Design review of an antibody Fv against a Flavobacterium DUF4878 domain-containing protein

The starting design is an antibody Fv that sits across an acidic helix of the Flavobacterium DUF4878 domain-containing protein and the strands beside it. Every structure here is computed, and every binding outcome is inferred from those models, with nothing measured.

Target sequence: MIKYFTVIVFLFYNCTFAQQANNAAVENSIKANFSVKVLEAYEENSFSKLEDFYELLEMYSAKNTSNTLKKQLKERIDALCKENISVSDFFTSDKISVDRLLEKVASKELKFEVKNIQKVKTFGNYWTASYILTIQRDTETLQKNISQRIYFYPEAKTFGNKKKEVWSLFLGEME

Starting design: VH: EVQLQQSGAELVKPGASVKLSCTASGFTYTSGKVHWVKQRPEQGLEWIGRIRLDTGFTRYDPKFQGKATITADTSSNSAYLQVSSLTSEDTAVYYCAREKNSNGHLDYWGQGTSVTVSS VL: DIQMTQTTSSLSASLGDRVTISCRASQDINKLLNWYQQKPDGTVKLLIYYTSKLQSGVPSRFSGSGSGTDYSLTISNLEQEDVATYFCQQYYKDPDTFGGGTKLEIK

Folding the sequences together gives this model.
Amino acid sequence: MIKYFTVIVFLFYNCTFAQQANNAAVENSIKANFSVKVLEAYEENSFSKLEDFYELLEMYSAKNTSNTLKKQLKERIDALCKENISVSDFFTSDKISVDRLLEKVASKELKFEVKNIQKVKTFGNYWTASYILTIQRDTETLQKNISQRIYFYPEAKTFGNKKKEVWSLFLGEME
Amino acid sequence: EVQLQQSGAELVKPGASVKLSCTASGFTYTSGKVHWVKQRPEQGLEWIGRIRLDTGFTRYDPKFQGKATITADTSSNSAYLQVSSLTSEDTAVYYCAREKNSNGHLDYWGQGTSVTVSS
Amino acid sequence: DIQMTQTTSSLSASLGDRVTISCRASQDINKLLNWYQQKPDGTVKLLIYYTSKLQSGVPSRFSGSGSGTDYSLTISNLEQEDVATYFCQQYYKDPDTFGGGTKLEIK
């Protein structure tokens, strides 16, 4: 009995330390390369991308949105998001893909509003944003508390004959 | 420092239109919303609507749909409220107010613009 | 629309008093409520957001509480500068709506 408990605690403890140390190293590298003021600007831009997502989702949900416009909206929504993220089904609380969410909101005439958005915690190359989402359909209003990852990572881009590191923001998983 | 400077008082005739301005300093157009709020004499505050400065996305109280038009000009860091077909019911002080990053509250207000509609 | 009711339109109190201003919503607004102060010269400033969060630069003698449909603003240790009209505002559902205001006077 004691041997098994000790082994379980030891393995869990070591796994936690390795993850924590890795995040700290990544976070310290970011802080070494950016001023506090620049990081605050990226934080504000990440909140703007959250607003973009829900504005595009609202347009996608309109009954009079053409198939051509829906395709363009989907491309813009996909461009805001990290690949293969899970999001909430706002009506069942299940975790679903972005594509499945688009199917569920299509032609529902929804209004989305993000409220009380704040950065909660930084983990290496992402931070967690907490916000209240209100969803209006006719006279009904639904409220959800959402915790969502927003990734901040470098991409190499070419400008003329030089490669330059450009840092990009992507919406991540809803937790 | 964030500051919202509103245009001066207006005295206008019924049936005319008026366009009010709200110029911000101390914040960028990429992260902000401007709300417009009406206060008639001896009455409370009425929310007219809001605009997101960087995209132009608007929302209105249905009572002001077609009556009020909110616009923004990112090059001058300004928002505007146009009120059309003026009546005595439109005599009020009009405030602009800022909401930062969809946090849901109006943390800076302009000084207000008095509009008087008189025959 | 959600109606916000401040049943007390005017309130008189003495310096140093503790006063409470009430605000009632016509439906549950799930704490999505702000408090604003309008001075006699028309200047408006945010005091409390999300029911109970104190805005930066606002004295700690201001506090807010409530849930569901019933909310209140409390001013402890009343000062002369607190002469103003106080408005609640819900932001749960568009259109945002304000209470009718409570005018606070010092005796």

Binder residues carry H: or L: for the heavy or light chain, target residues have no prefix, and numbering is sequential along each chain. Each step mutates the parent, the best design so far.

The heavy chain supplies positive charge. H:Lys33 pairs with Glu51 and Glu113, H:Arg50 with Glu113, H:Arg52 with Glu51, Asp52 and Glu55, H:Arg59 with Glu58 and Glu113, and H:Lys100 with Glu44. CDR-H3 reaches Phe47 and Asn116, while the light chain covers Lys115, Asn116 and the stretch from Ile132 to Gln143.

In step 1, the H:p.Lys33Tyr + L:p.Asn30Gln form is predicted to grip the target far less tightly. It has no reliable modelled pose, so only the old contacts offer clues. Tyrosine cannot replace the salt bridges of H:Lys33, and the longer glutamine may disturb the CDR-L1 hydrogen bond to Gln143.

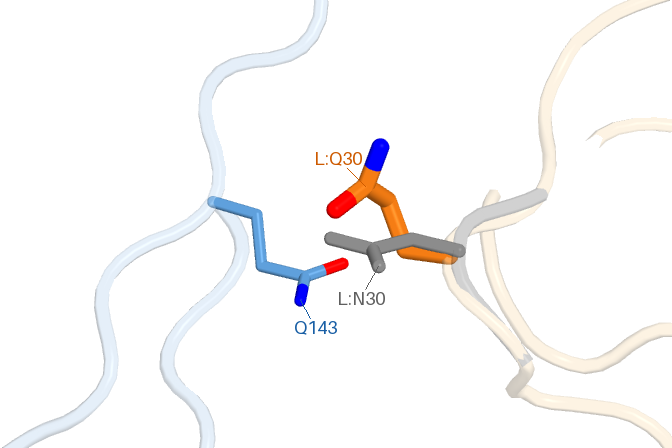
L:p.Asn30Gln is overlaid on the parent's pose near Gln143, with the old side chain gray, the new one orange and target residues blue. Dashes in these pictures mark polar contacts in a single prediction; the text follows the consensus of the predictions, so the two can differ.

In step 2, H:p.Arg52Thr + H:p.Arg59Val is predicted to reduce affinity sharply, again without a dependable pose. These CDR-H2 arginines together engage Glu51, Asp52, Glu55, Glu58 and Glu113. Short, neutral replacements probably leave that acidic surface without enough partners.

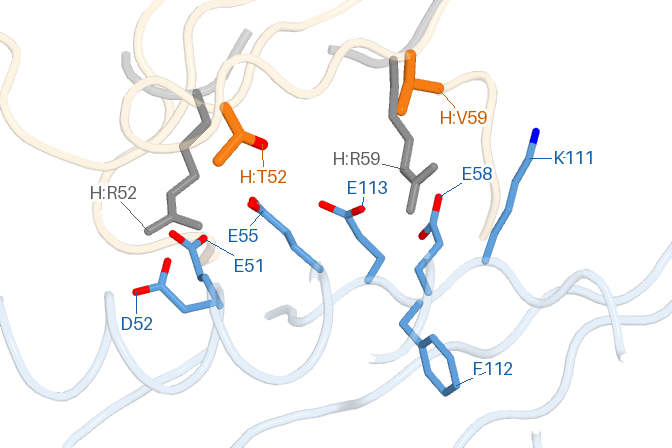
H:p.Arg52Thr + H:p.Arg59Val is overlaid on the parent's pose beside Glu51, Asp52, Glu55, Glu58 and Glu113.

In step 3, the binder bearing H:p.Arg52Phe + L:p.Tyr91Leu falls far below the parent in the prediction and finds no convincing placement. Phenylalanine keeps bulk at H:52 but offers the acids no charge. In CDR-L3, leucine gives up the ring and hydroxyl of L:Tyr91, which rests against Lys115 and Asn116 and hydrogen-bonds to the latter. Either loss could be responsible.

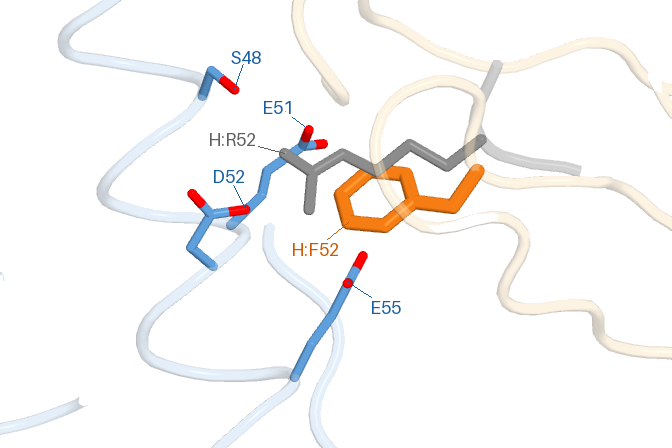
H:p.Arg52Phe is overlaid on the parent's pose among Ser48, Glu51, Asp52 and Glu55.

With H:p.Gly104Ser, step 4 is expected to bind more tightly. The CDR-H3 glycine only grazes Asn116, whereas serine lies against Lys115 and hydrogen-bonds to the Asn116 backbone. H:Ser102 gains a backbone bond to Ile117 and H:Asn101 meets Glu44, although H:Arg52 loses its bond to Ser48 and L:Asn30 its packing on Gln143. A small polar side chain seems to seat the loop better along the target backbone. This variant becomes the parent.

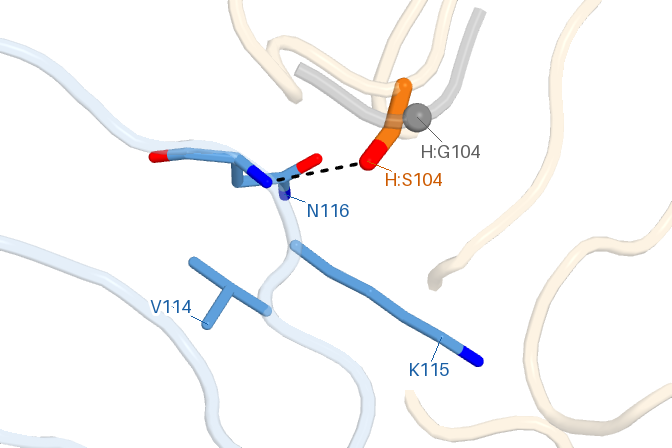
H:p.Gly104Ser is shown with Val114, Lys115 and Asn116.

Step 5 tests H:p.Phe57Ile + L:p.Tyr91Ile, and the computed verdict is a large loss. The model cannot place the binder with confidence. Both rings, one against Glu55 and the other against Lys115 and Asn116, give way to branched aliphatic side chains that may fit these polar surfaces poorly.

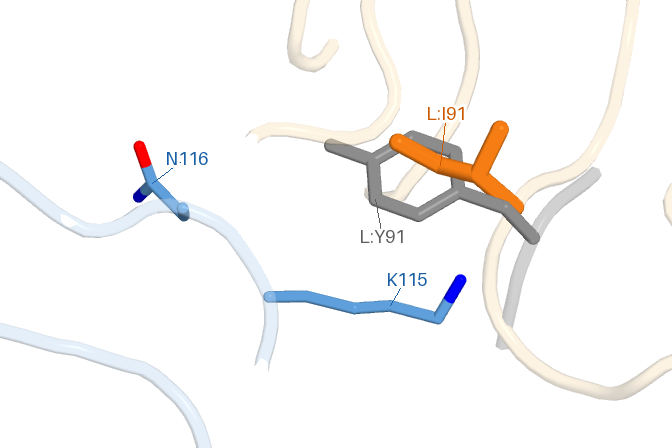
L:p.Tyr91Ile is shown with Lys115 and Asn116.

In step 6, the H:p.Ser31His + H:p.Ser102Asn form is predicted to hold the target much more weakly, with its pose unresolved. H:Ser31 in CDR-H1 only brushes Ser48, but H:Ser102 is tucked against Glu51 and Val114, bonding to Glu51 and to the backbone of Asn116 and Ile117. Larger side chains may crowd either site.

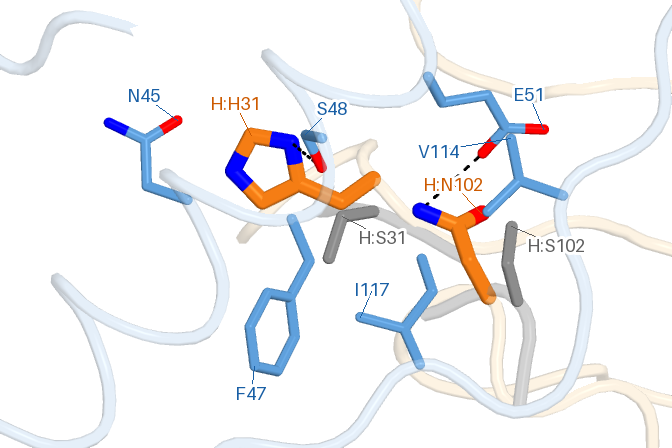
H:p.Ser31His + H:p.Ser102Asn is shown with Asn45, Phe47, Ser48, Glu51, Val114 and Ile117.

In step 7, L:p.Leu32Phe is predicted to lower affinity greatly and yields no trustworthy pose. The CDR-L1 leucine makes only glancing contact with Lys115, Asn116, Ile132 and Gln143. Those contacts do not explain so large an effect, though there may be too little room for a rigid ring.

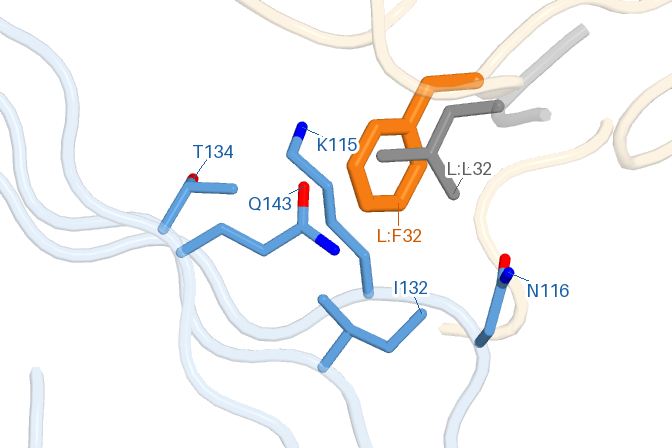
L:p.Leu32Phe is shown with Lys115, Asn116, Ile132, Thr134 and Gln143.

In step 8, the binder bearing H:p.Ser31Arg + H:p.Ser104Asp underperforms the parent in the model. The arginine gains hydrogen bonds to Asn45 and Ser48, and the aspartate forms a salt bridge with Lys115. However, the bond from H:104 to the Asn116 backbone disappears, as does the one from H:Ser102 to Ile117. The new contacts apparently do not repay the loosening of CDR-H3.

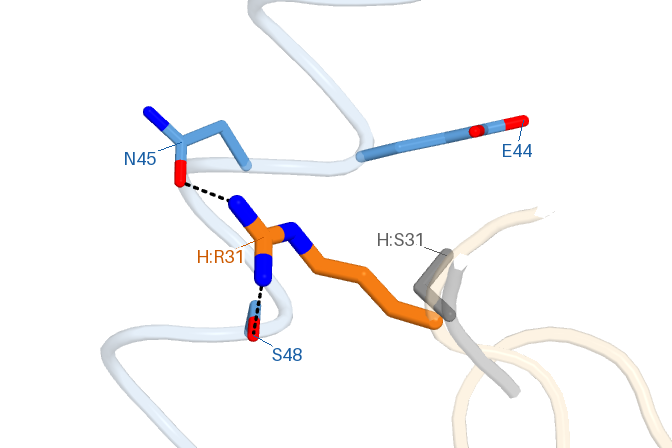
H:p.Ser31Arg is shown with Glu44, Asn45 and Ser48.

With H:p.Asn101Tyr + L:p.Asp96Tyr, step 9 is expected to bind more tightly. H:Tyr101 keeps the packing on Glu44 and Phe47 and adds a hydrogen bond to Glu44. L:Asp96 has no stable target contact, while its replacement leans on Glu113 and hydrogen-bonds to it. L:Tyr92 bonds to the Thr141 backbone, and H:Arg59 releases Glu113. Both the added aromatic contact and the removal of an acid near Glu113 could help. The pair is carried forward.

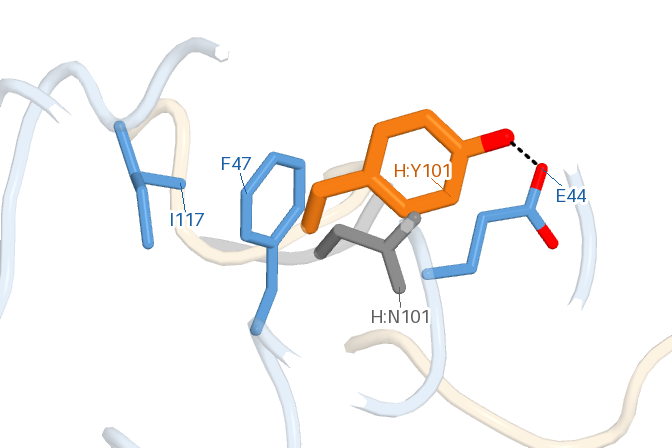
H:p.Asn101Tyr is shown with Glu44, Phe47 and Ile117.

Step 10 tests H:p.Tyr29Ala + H:p.Arg59Lys, and the computed verdict is a loss. Alanine abandons the CDR-H1 contact with Glu44. Lysine retains the Glu58 salt bridge but loses the packing on Lys111 and the bond to the Phe112 backbone. Charge alone may not replace arginine here, although the alanine could also account for the decline.

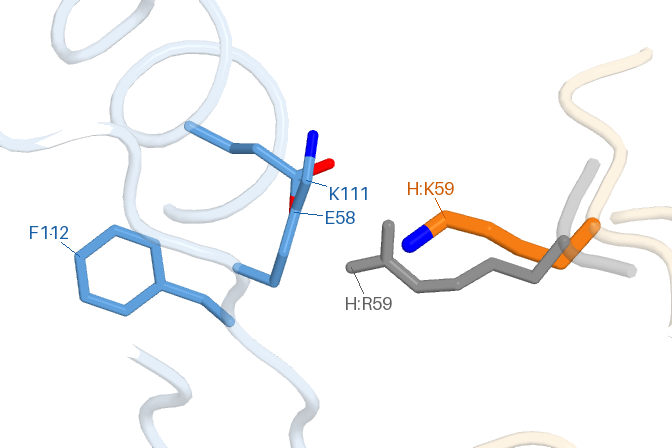
H:p.Arg59Lys is shown with Glu58, Lys111 and Phe112.

In step 11, the H:p.Phe57Leu + H:p.Ser102Asn form is predicted to grip less tightly. Leucine still touches Glu55, but asparagine keeps only the packing on Glu51, losing Val114 and the hydrogen bonds to Glu51, Asn116 and Ile117. H:Ser31 gains a bond to Glu44, while H:Arg59 lets go of Lys111 and Phe112, and L:Tyr92 loses its Thr141 bond. As in step 6, asparagine may be too large for H:102, though it is never tested alone.

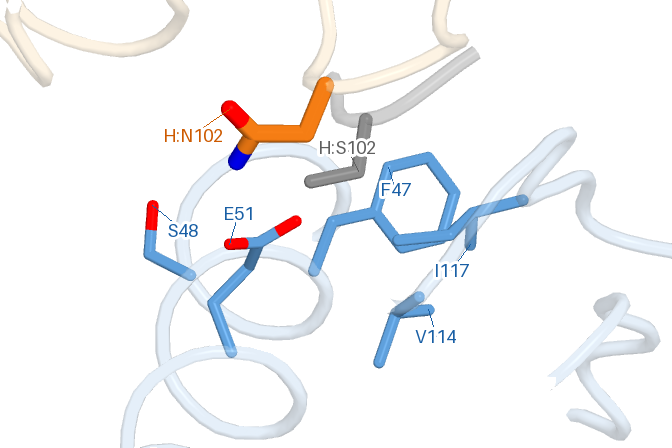
H:p.Ser102Asn is shown with Phe47, Ser48, Glu51, Val114 and Ile117.

In step 12, L:p.Asn30Arg is predicted to leave affinity about the same, and the parent is kept. A hydrogen bond to Gln143 becomes a packing contact. This tolerance suggests that the lost lysine matters more in step 1, although glutamine need not behave like arginine.

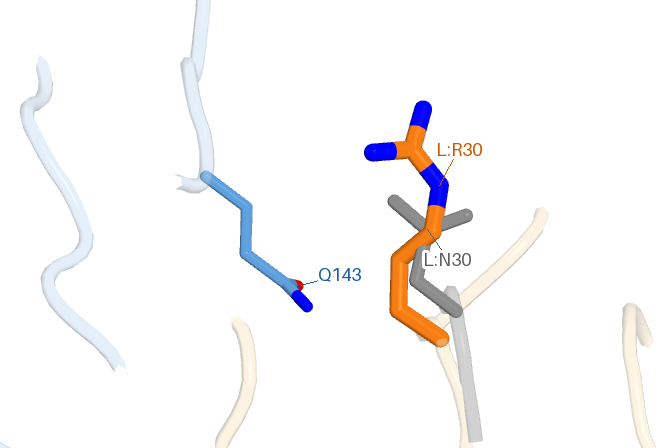
L:p.Asn30Arg is shown with Gln143.

In step 13, the binder bearing H:p.Thr55Ser + L:p.Lys93Arg outperforms the parent in the prediction. H:Thr55 merely skims Asp52 and Glu55, whereas serine hydrogen-bonds to Glu55. L:Arg93 keeps the lysine's contact with Gln136, rests on Thr139, and bonds to Thr141 and the backbone of Asp138 and Thr139, a loop that suits its multiple hydrogen-bond donors. H:Tyr101 and H:Ser102 also settle against Ile117, though H:Glu99 comes close to the like-charged Glu113. Both mutations enter the parent, with their separate contributions unknown.

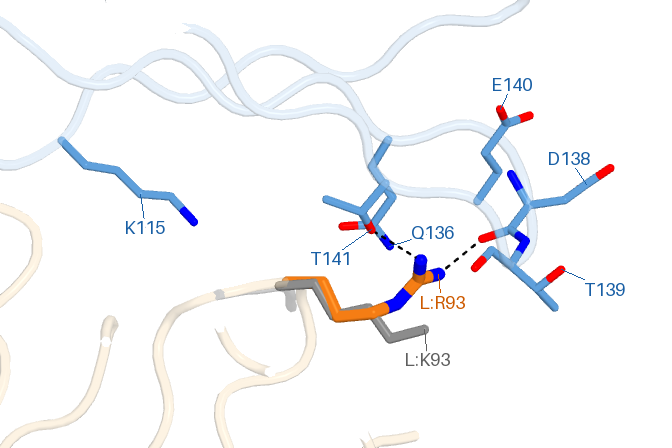
L:p.Lys93Arg is shown with Gln136, Asp138, Thr139 and Thr141.

With H:p.Phe57Ile + L:p.Tyr92Ile, step 14 is expected to bind more loosely. H:Ile57 keeps Glu55 but misses Glu58. L:Ile92 still touches Thr141 but lacks the hydrogen bonds involving Lys115 and the Thr141 backbone. Elsewhere, polar contacts form with Glu44, Glu51 and Glu113, but H:Tyr29, H:Arg59 and H:Tyr101 lose packing. The rings may help position both loops. Since H:Ile57 permits a pose here, L:Ile91 is the likelier cause in step 5, although the parents differ.

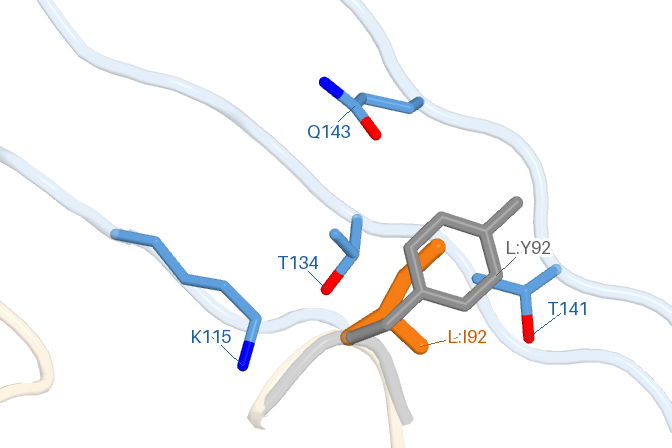
L:p.Tyr92Ile is shown with Lys115, Thr134, Thr141 and Gln143.

The best design is that of step 13, carrying H:p.Thr55Ser + H:p.Asn101Tyr + H:p.Gly104Ser + L:p.Lys93Arg + L:p.Asp96Tyr. It is predicted to bind far better than the start, with a confidently modelled interface.

Final design: VH: EVQLQQSGAELVKPGASVKLSCTASGFTYTSGKVHWVKQRPEQGLEWIGRIRLDSGFTRYDPKFQGKATITADTSSNSAYLQVSSLTSEDTAVYYCAREKYSNSHLDYWGQGTSVTVSS VL: DIQMTQTTSSLSASLGDRVTISCRASQDINKLLNWYQQKPDGTVKLLIYYTSKLQSGVPSRFSGSGSGTDYSLTISNLEQEDVATYFCQQYYRDPYTFGGGTKLEIK

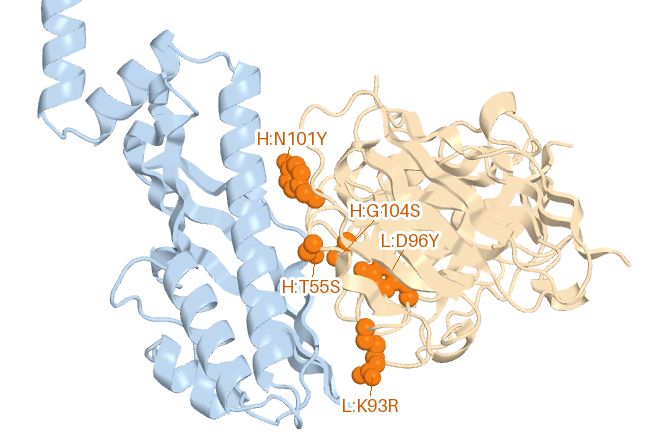
The final complex is shown with the target pale blue, the binder pale orange and the side chains that differ from the start as orange spheres.

The predictions favor a binder that meets the target's acids with H:Lys33, H:Arg50, H:Arg52 and H:Arg59, and follows the backbone from Val114 to Ile117 with small serines at H:102 and H:104. They favor aromatic residues at H:29, H:57, H:101, L:91, L:92 and L:96, with serine at H:55 facing Glu55 and arginine at L:93 facing the loop around Asp138. Much of this rests on paired mutations, and H:Arg50 is supported by its contacts alone. L:30 accepts asparagine or arginine. The changes to avoid are neutralizing the basic cluster, trading interface rings for aliphatic side chains, placing phenylalanine at L:32, enlarging H:31 or H:102, and gaining a salt bridge at the cost of CDR-H3's bonds to the target backbone.